The target is a bacterial reverse transcriptase.

Target sequence: MLTSLHHLIDCEWMLEAYRLTRKDGAPGIDGMMATDYEANLEANLGDLLARIKSGRYIAPPVRRHYIPKADGTERPLGIPTLEDKVAQRAILLLLEPIYETDCGFHGS

Starting minibinder sequence: QAKRELLKLILKFIKKKEDDEDDDIRTFFINFFMIYFLTPGGPEEASRQLLEALEELYERFEDEDDPEDREILKEIKKYLKKLLEQ

Predicted complex (target, then binder):
């Protein structure tokens, strides 16, 4: 069940989430770049994992940014921090098998 | 199994927005899952946080300009109301 799935999140899970996270995006509110985060990758992911498993993880605010569109209006962006992007990816990895199982096995 | 339908609809929206990693509604839904499924205070603390987020979320649903997005979000709103009212 979903309430037991946080046991699946370990260091290997966080490494895979980091691998899948884009490294060339704009930084969020904390200014963290992938090159800075990678300097202490295992320690940073370990600390993030500990915060997630203890329930202490709270997503930081996004950085507000606007880009122009071809029609003259603006598209608002909410740029998450690099670490939050990793946390988001870890959650999406957890949810993908649940979606595939529900679609593929029982029908109703 | 309103939870399963809600999950499927939210994941469908997130996949539709895969080119928009900085999209506000996409980020909101992912954080919604973090709060709902991983908050150690259990459903009661998650429910309070979800109620506050839902008022803001519904407003954004109605203001979405893309008609396809509004339709998906309308269905999500329906299941979310069922789930939280029990």
């Amino acid at each position: 069940m979903l309430t037991s799935l946080h046991h699946l999140i370990d260091c290997e899970w966080m490494l895979e989430a980091y691998r899948l996270t884009r490294k060339d995006g704009a930084p969020g509110i904390d200014g963290m770049m992938a090159t800075d985060y990678e300097a202490n990758l295992e320690a940073n992911l370990g600390d993030l994992l500990a915060r997630i498993k203890s329930g202490r993880y709270i997503a930081p605010p996004v950085r507000r940014h606007y880009i122009p569109k071809a029609d003259g209006t603006e598209r608002p962006l909410g740029i998450p921090t690099l670490e939050d992007k990793v946390a988001q990816r870890a959650i999406l990895l957890l949810l993908e098998p649940i979606y595939e199982t529900d679609c593929g096995f029982h029908g109703s | 199994q309103a939870k399963r339908e809600l999950l499927k609809l939210i994941l469908k929206f997130i996949k539709k927005k895969e080119d928009d990693e900085d999209d506000d509604i996409r980020t909101f839904f992912i954080n919604f899952f973090m709060i709902y499924f991983l908050t150690p205070g259990g459903p009661e603390e998650a429910s309070r946080q979800l109620l506050e987020a839902l008022e803001e979320l519904y407003e954004r649903f109605e203001d979405e300009d893309d008609p396809e997005d509004r339709e998906i979000l309308k269905e999500i709103k329906k299941y979310l109301k069922k789930l939280l009212e029990q």

All structures and binding outcomes here are computed predictions, not measurements.

Problem: What happens on mutating the binder's loop residue glutamate 21 to isoleucine?

Solution: The variant ranks far worse than the starting design, which remains the parent. Glu21 rests against target Arg22, so a hydrophobic replacement may suit this charged spot poorly. The variant cannot be placed reliably, leaving its contacts unknown.

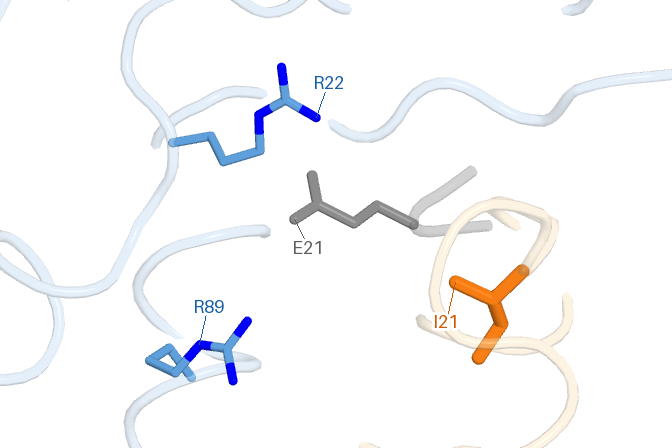
Glutamate 21 to isoleucine, overlaid on the parent's pose, with the old side chain gray, the new one orange, and target Arg22 and Arg89 blue. Only one of the repeated predictions is pictured each time, with dashes for its possible hydrogen bonds; the text goes by what most predictions agree on, which may be fewer bonds.

Problem: How does arginine 26 to aspartate, in the binder's second helix, fare?

Solution: Predicted affinity is far lower. Arg26 lies near target Arg89, so reversing its charge looks attractive, but no trustworthy pose emerges to explain the drop.

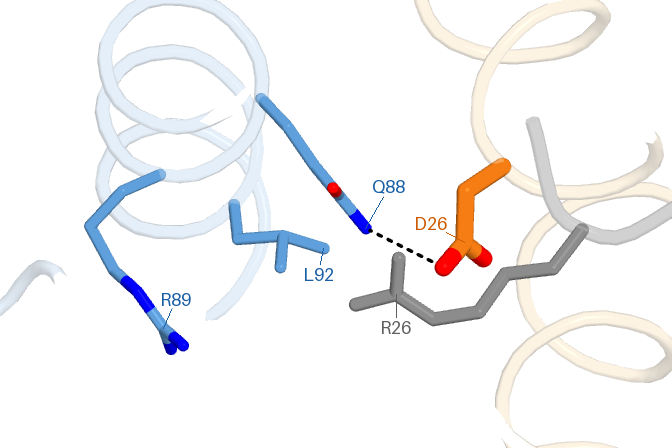
Arginine 26 to aspartate, with target Gln88, Arg89 and Leu92.

Problem: What about glutamate 18 to alanine, in the loop after the first helix?

Solution: This design is predicted to bind far better and becomes the parent. Glu18 has no stable partner, whereas Ala18 forms a backbone hydrogen bond to target Arg89. The small side chain may let the loop settle closer. Elsewhere, binder Asp63 gains a salt bridge to target Lys69.

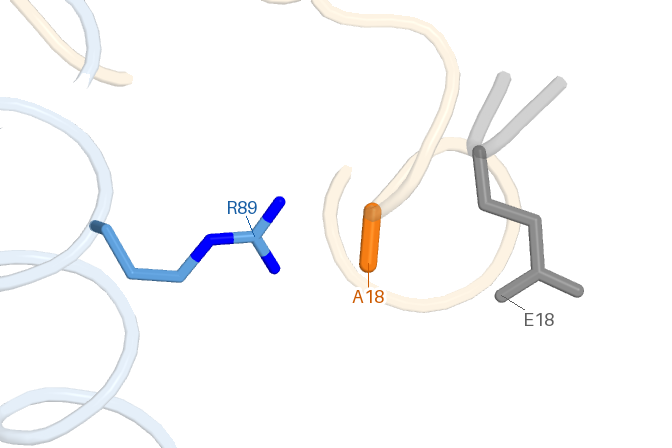
Glutamate 18 to alanine, with target Arg89.

Problem: What comes of pairing leucine 11 to isoleucine, in the first helix, with glutamate 21 to aspartate?

Solution: The pair ranks far lower. Ile11 keeps leucine's contacts with target Leu95 and Tyr99 and adds Ile98. In this parent, Glu21 forms a salt bridge with target Arg89, which the shorter Asp21 loses. Reach may therefore matter, though neither mutation is tested alone.

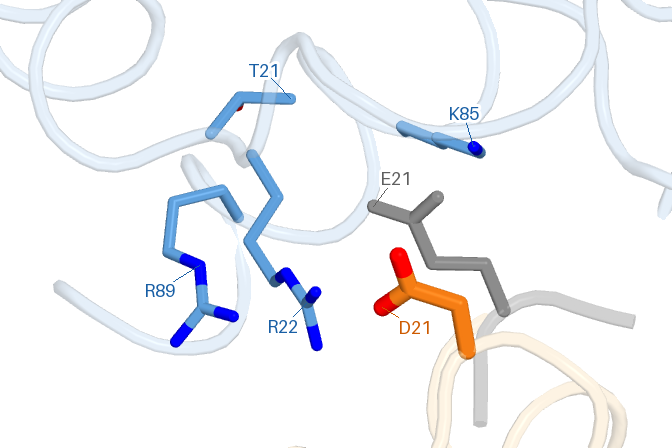
Glutamate 21 to aspartate, with target Arg22, Lys85 and Arg89.

Problem: How do leucine 11 to isoleucine, lysine 15 to methionine, aspartate 24 to proline and phenylalanine 37 to isoleucine fare across the first two helices?

Solution: They are predicted to be advantageous together, and all four carry forward. Lys15 touches only target Tyr99, while Met15 also covers Leu92, Leu95 and Glu96. Pro24 trades a salt bridge to target Arg64 and a hydrogen bond to Gly78 for packing against Pro76 and Leu77. Ile37 keeps target Leu2 but exchanges Leu5 and Leu95 for His6 and Leu94. Position 11 keeps its partners.

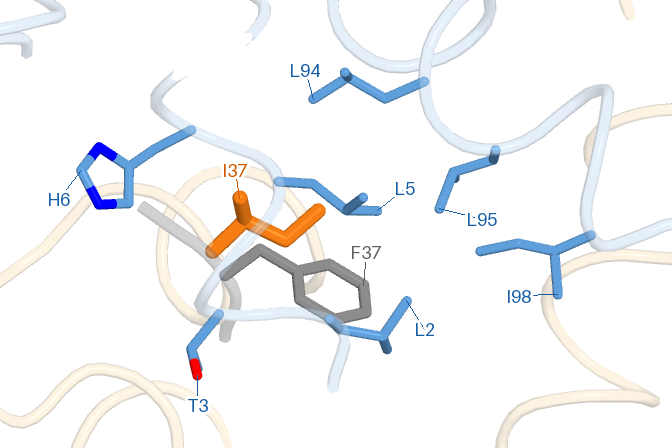
Phenylalanine 37 to isoleucine, with target Leu2, Leu5, His6, Leu94 and Leu95.

Problem: What does reverting methionine 15 to lysine do?

Solution: It is predicted to bind worse. Lys15 forms a salt bridge with target Glu96 but gives up Leu92, Leu95 and Tyr99. Covering this hydrophobic patch appears more valuable than the charge pair.

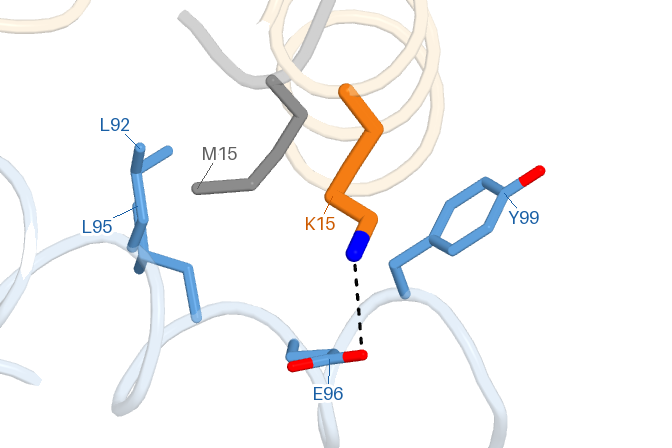
Methionine 15 to lysine, with target Leu92, Leu95, Glu96 and Tyr99.

Problem: And phenylalanine 33 to leucine, in the second helix?

Solution: The variant ranks lower. Phe33 spans target Leu2 and Leu95, while Leu33 reaches only Leu95. The larger ring probably helps bridge the two target helices.

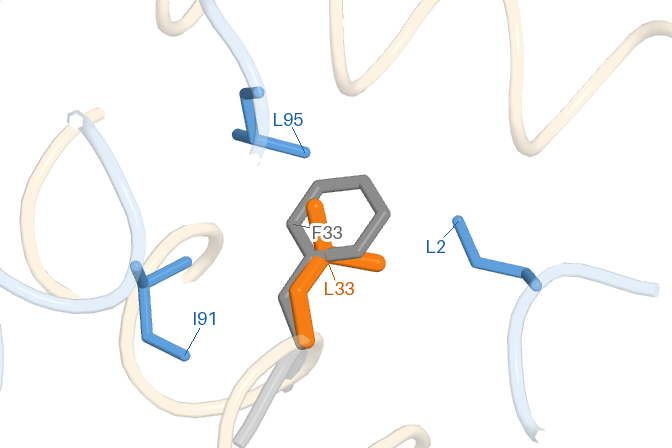
Phenylalanine 33 to leucine, with target Leu2, Ile91 and Leu95.

Problem: What follows from alanine 18 to lysine, proline 24 to glutamate, leucine 38 to phenylalanine and leucine 54 to isoleucine?

Solution: The set ranks about the same, so the parent stays. Lys18 and Glu24 form salt bridges with target Glu96 and Arg64 respectively, but the backbone bond to target Arg89 disappears. Phe38 adds target Ile9 and Leu94, while position 54, in the third helix, makes no lasting contact either way. Gains and losses may cancel.

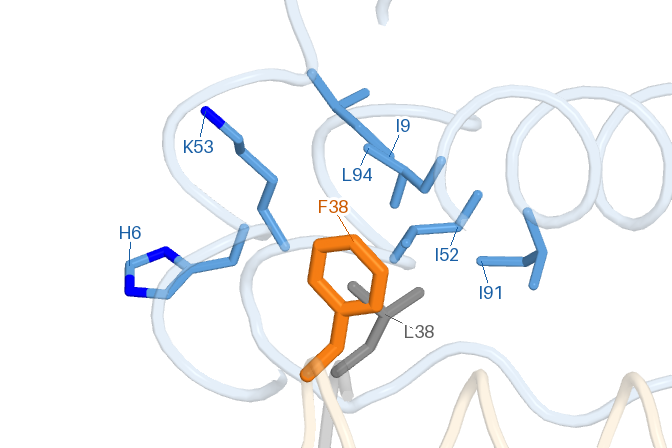
Leucine 38 to phenylalanine, with target His6, Ile9, Ile52, Ile91 and Leu94.

Problem: What if asparagine 31 to histidine accompanies leucine 38 to phenylalanine, both in the second helix?

Solution: Predicted affinity is higher, and this becomes the parent. Asn31 only grazes the target, whereas His31 lies against its Ala59 and hydrogen-bonds to Asp84. Phe38 retains target His6, Ile52 and Ile91 and adds Ile9, Lys53 and Leu94, apparently filling a largely hydrophobic pocket more fully. Either mutation, or both, could be responsible.

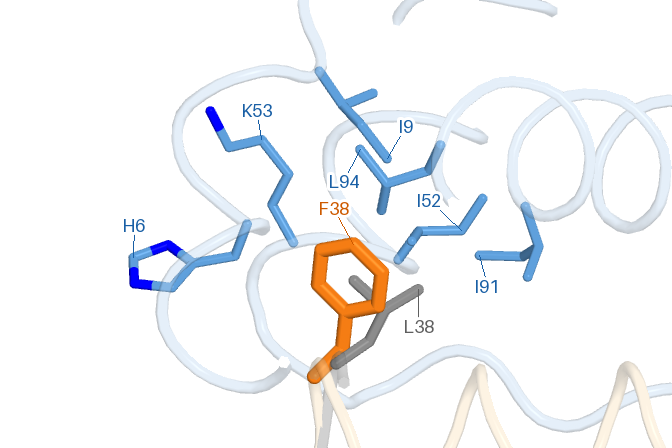
Leucine 38 to phenylalanine, with target His6, Ile9, Ile52, Lys53, Ile91 and Leu94.

Problem: How does isoleucine 30 to arginine, in the second helix, combine with aspartate 63 to glutamate, in the third?

Solution: The combination is predicted to be very damaging. In the parent, Ile30 nestles against target Gln88, Ile91 and Leu92, and Asp63 makes a backbone hydrogen bond to target Lys69. Burying a charge at position 30 is a plausible cause, but the variant has no reliable pose to check.

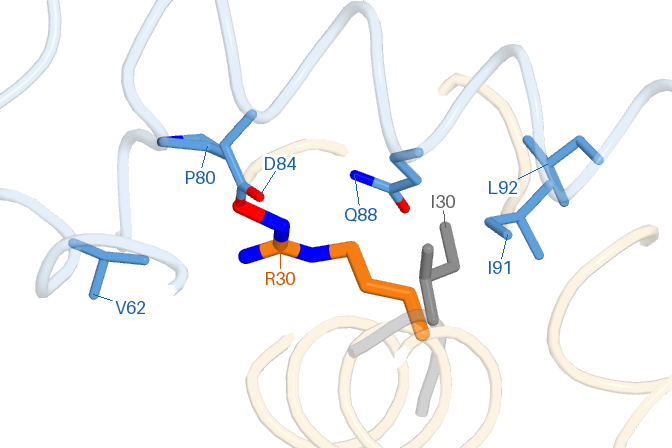
Isoleucine 30 to arginine, with target Asp84, Gln88, Ile91 and Leu92.

Problem: What about lysine 8 to arginine, methionine 15 to phenylalanine, methionine 34 to isoleucine and proline 43 to glycine, spread over three helices?

Solution: This design ranks far worse. Phe15 keeps methionine's partners, but Arg8 loses target Asp102, Ile34 loses target Gln88 and Gly43 loses target Thr3. The binder's Ala18 hydrogen bond also goes, and no single mutation can be blamed.

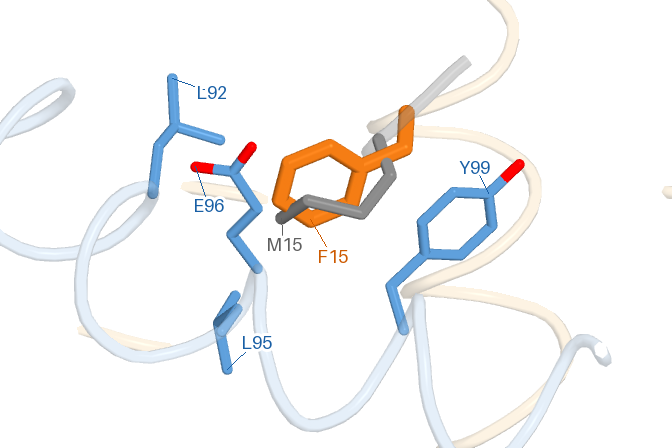
Methionine 15 to phenylalanine, with target Leu92, Leu95, Glu96 and Tyr99.

Problem: What results from aspartate 22 to glutamate, methionine 34 to isoleucine, aspartate 63 to glycine and glutamate 64 to serine?

Solution: Predicted affinity is lower. In the loop, Glu22 preserves the backbone pairing with target Gly78. Ile34 loses target Ala87 and Gln88, perhaps because a branched side chain lacks methionine's reach. Gly63 drops the hydrogen bond to target Lys69, and Ser64 loses a faint touch on target Arg75, so the cause may be shared.

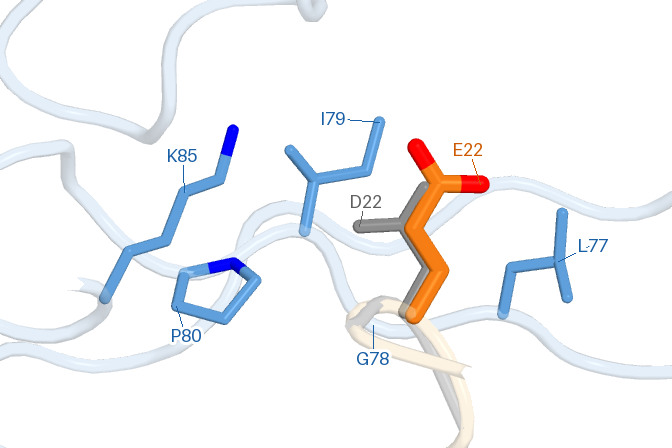
Aspartate 22 to glutamate, with target Leu77, Gly78 and Ile79.

Problem: Where do alanine 18 to aspartate, phenylalanine 33 to isoleucine, tyrosine 36 to histidine and aspartate 63 to tyrosine leave the design?

Solution: It ranks far lower. Both Asp18 and the unchanged Glu21 lose their bonds to target Arg89, suggesting a disturbed loop. Other changes may contribute: Ile33 shifts from target Leu95 to Ile91, His36 loses target Thr3, and Tyr63 only brushes target Lys69.

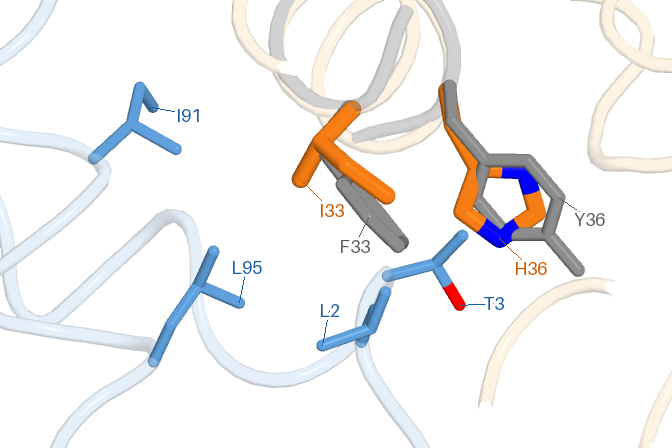
Phenylalanine 33 to isoleucine and tyrosine 36 to histidine, with target Leu2, Thr3, Ile91 and Leu95.

Problem: What does arginine 26 to glycine do alone?

Solution: The variant is predicted to bind worse. Despite its like-charged neighbor, target Arg89, Arg26 hydrogen-bonds to target Gln88 in this parent. That bond vanishes, as does the one from binder Thr27 to the same glutamine. Glycine may also loosen the helix.

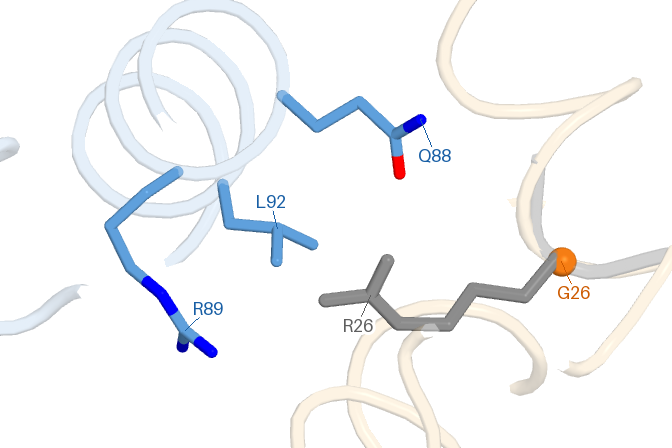
Arginine 26 to glycine, with target Gln88, Arg89 and Leu92.

Problem: How about isoleucine 11 to valine with arginine 26 to threonine?

Solution: These rank far worse together. Val11 still touches target Leu95 and Tyr99, but positions 26 and 27 again lose their bonds to target Gln88. The repeated loss suggests those bonds matter, although the smaller valine may add a cost.

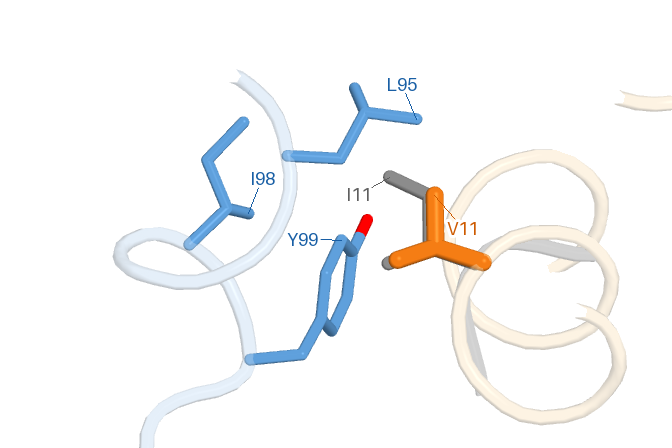
Isoleucine 11 to valine, with target Leu95, Ile98 and Tyr99.

Problem: What happens with two charge reversals, lysine 12 to glutamate in the first helix and glutamate 21 to arginine in the loop?

Solution: Predicted affinity is much lower. Position 12 stays against target Tyr99, but Arg21 gives up the salt bridge to target Arg89 and sits near target Arg75, where repulsion is likely. The hydrogen bonds from binder Ala18 and Arg26 also go.

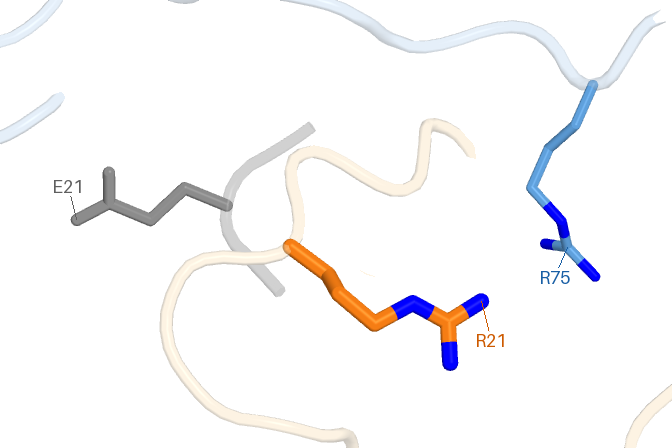
Glutamate 21 to arginine, with target Arg75 and the parent overlaid on the new pose.

Problem: And glutamate 21 to arginine by itself?

Solution: It ranks worse than the parent. Again, a salt bridge to target Arg89 gives way to a like-charge encounter with target Arg75. The drop is smaller than in the previous trial, suggesting that Glu12 adds harm there.

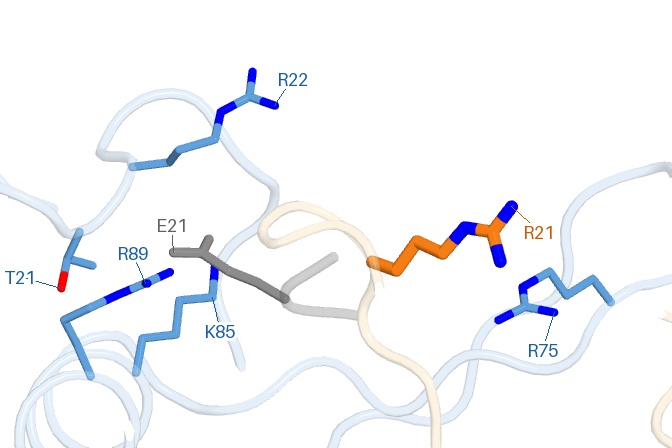
Glutamate 21 to arginine, with target Arg22, Arg75, Lys85 and Arg89.

The best design overall comes from the ninth trial and is predicted to bind far better than the start. It carries Ile11, Met15, Ala18, Pro24, His31, Ile37 and Phe38.

Final sequence: QAKRELLKLIIKFIMKKADDEDDPIRTFFIHFFMIYIFTPGGPEEASRQLLEALEELYERFEDEDDPEDREILKEIKKYLKKLLEQ

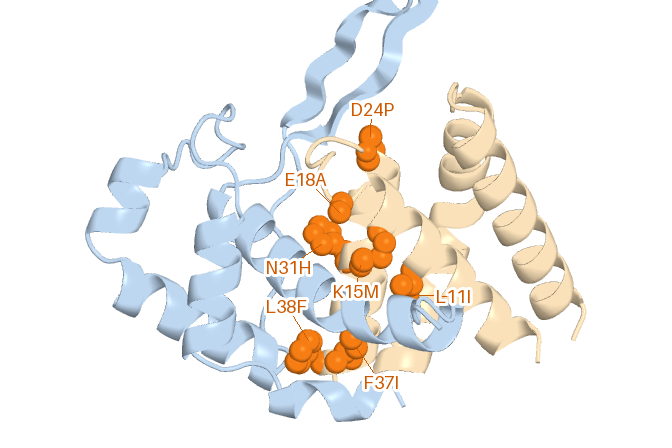
The final complex, with the target pale blue, the binder pale orange and the side chains that differ from the start as orange spheres.

The predictions favor broad hydrophobic coverage of the target's helices: binder Met15 over target Leu92, Leu95 and Tyr99, and binder Phe33 between target Leu2 and Leu95. Evidence from combined mutations also supports a nonpolar Ile30, a flexible Met34 and an aromatic Phe38 around target Ile91, with binder His31 bonding to target Asp84.

Around the binder's loop, they favor a small Ala18 and a long, acidic Glu21 facing target Arg89, with nearby binder Arg26 bonding to target Gln88. They disfavor lysine at 15, leucine at 33, a hydrophobic or positive residue at 21, and probably a charge at 30. They also argue against replacing Arg26 simply because a like charge lies nearby.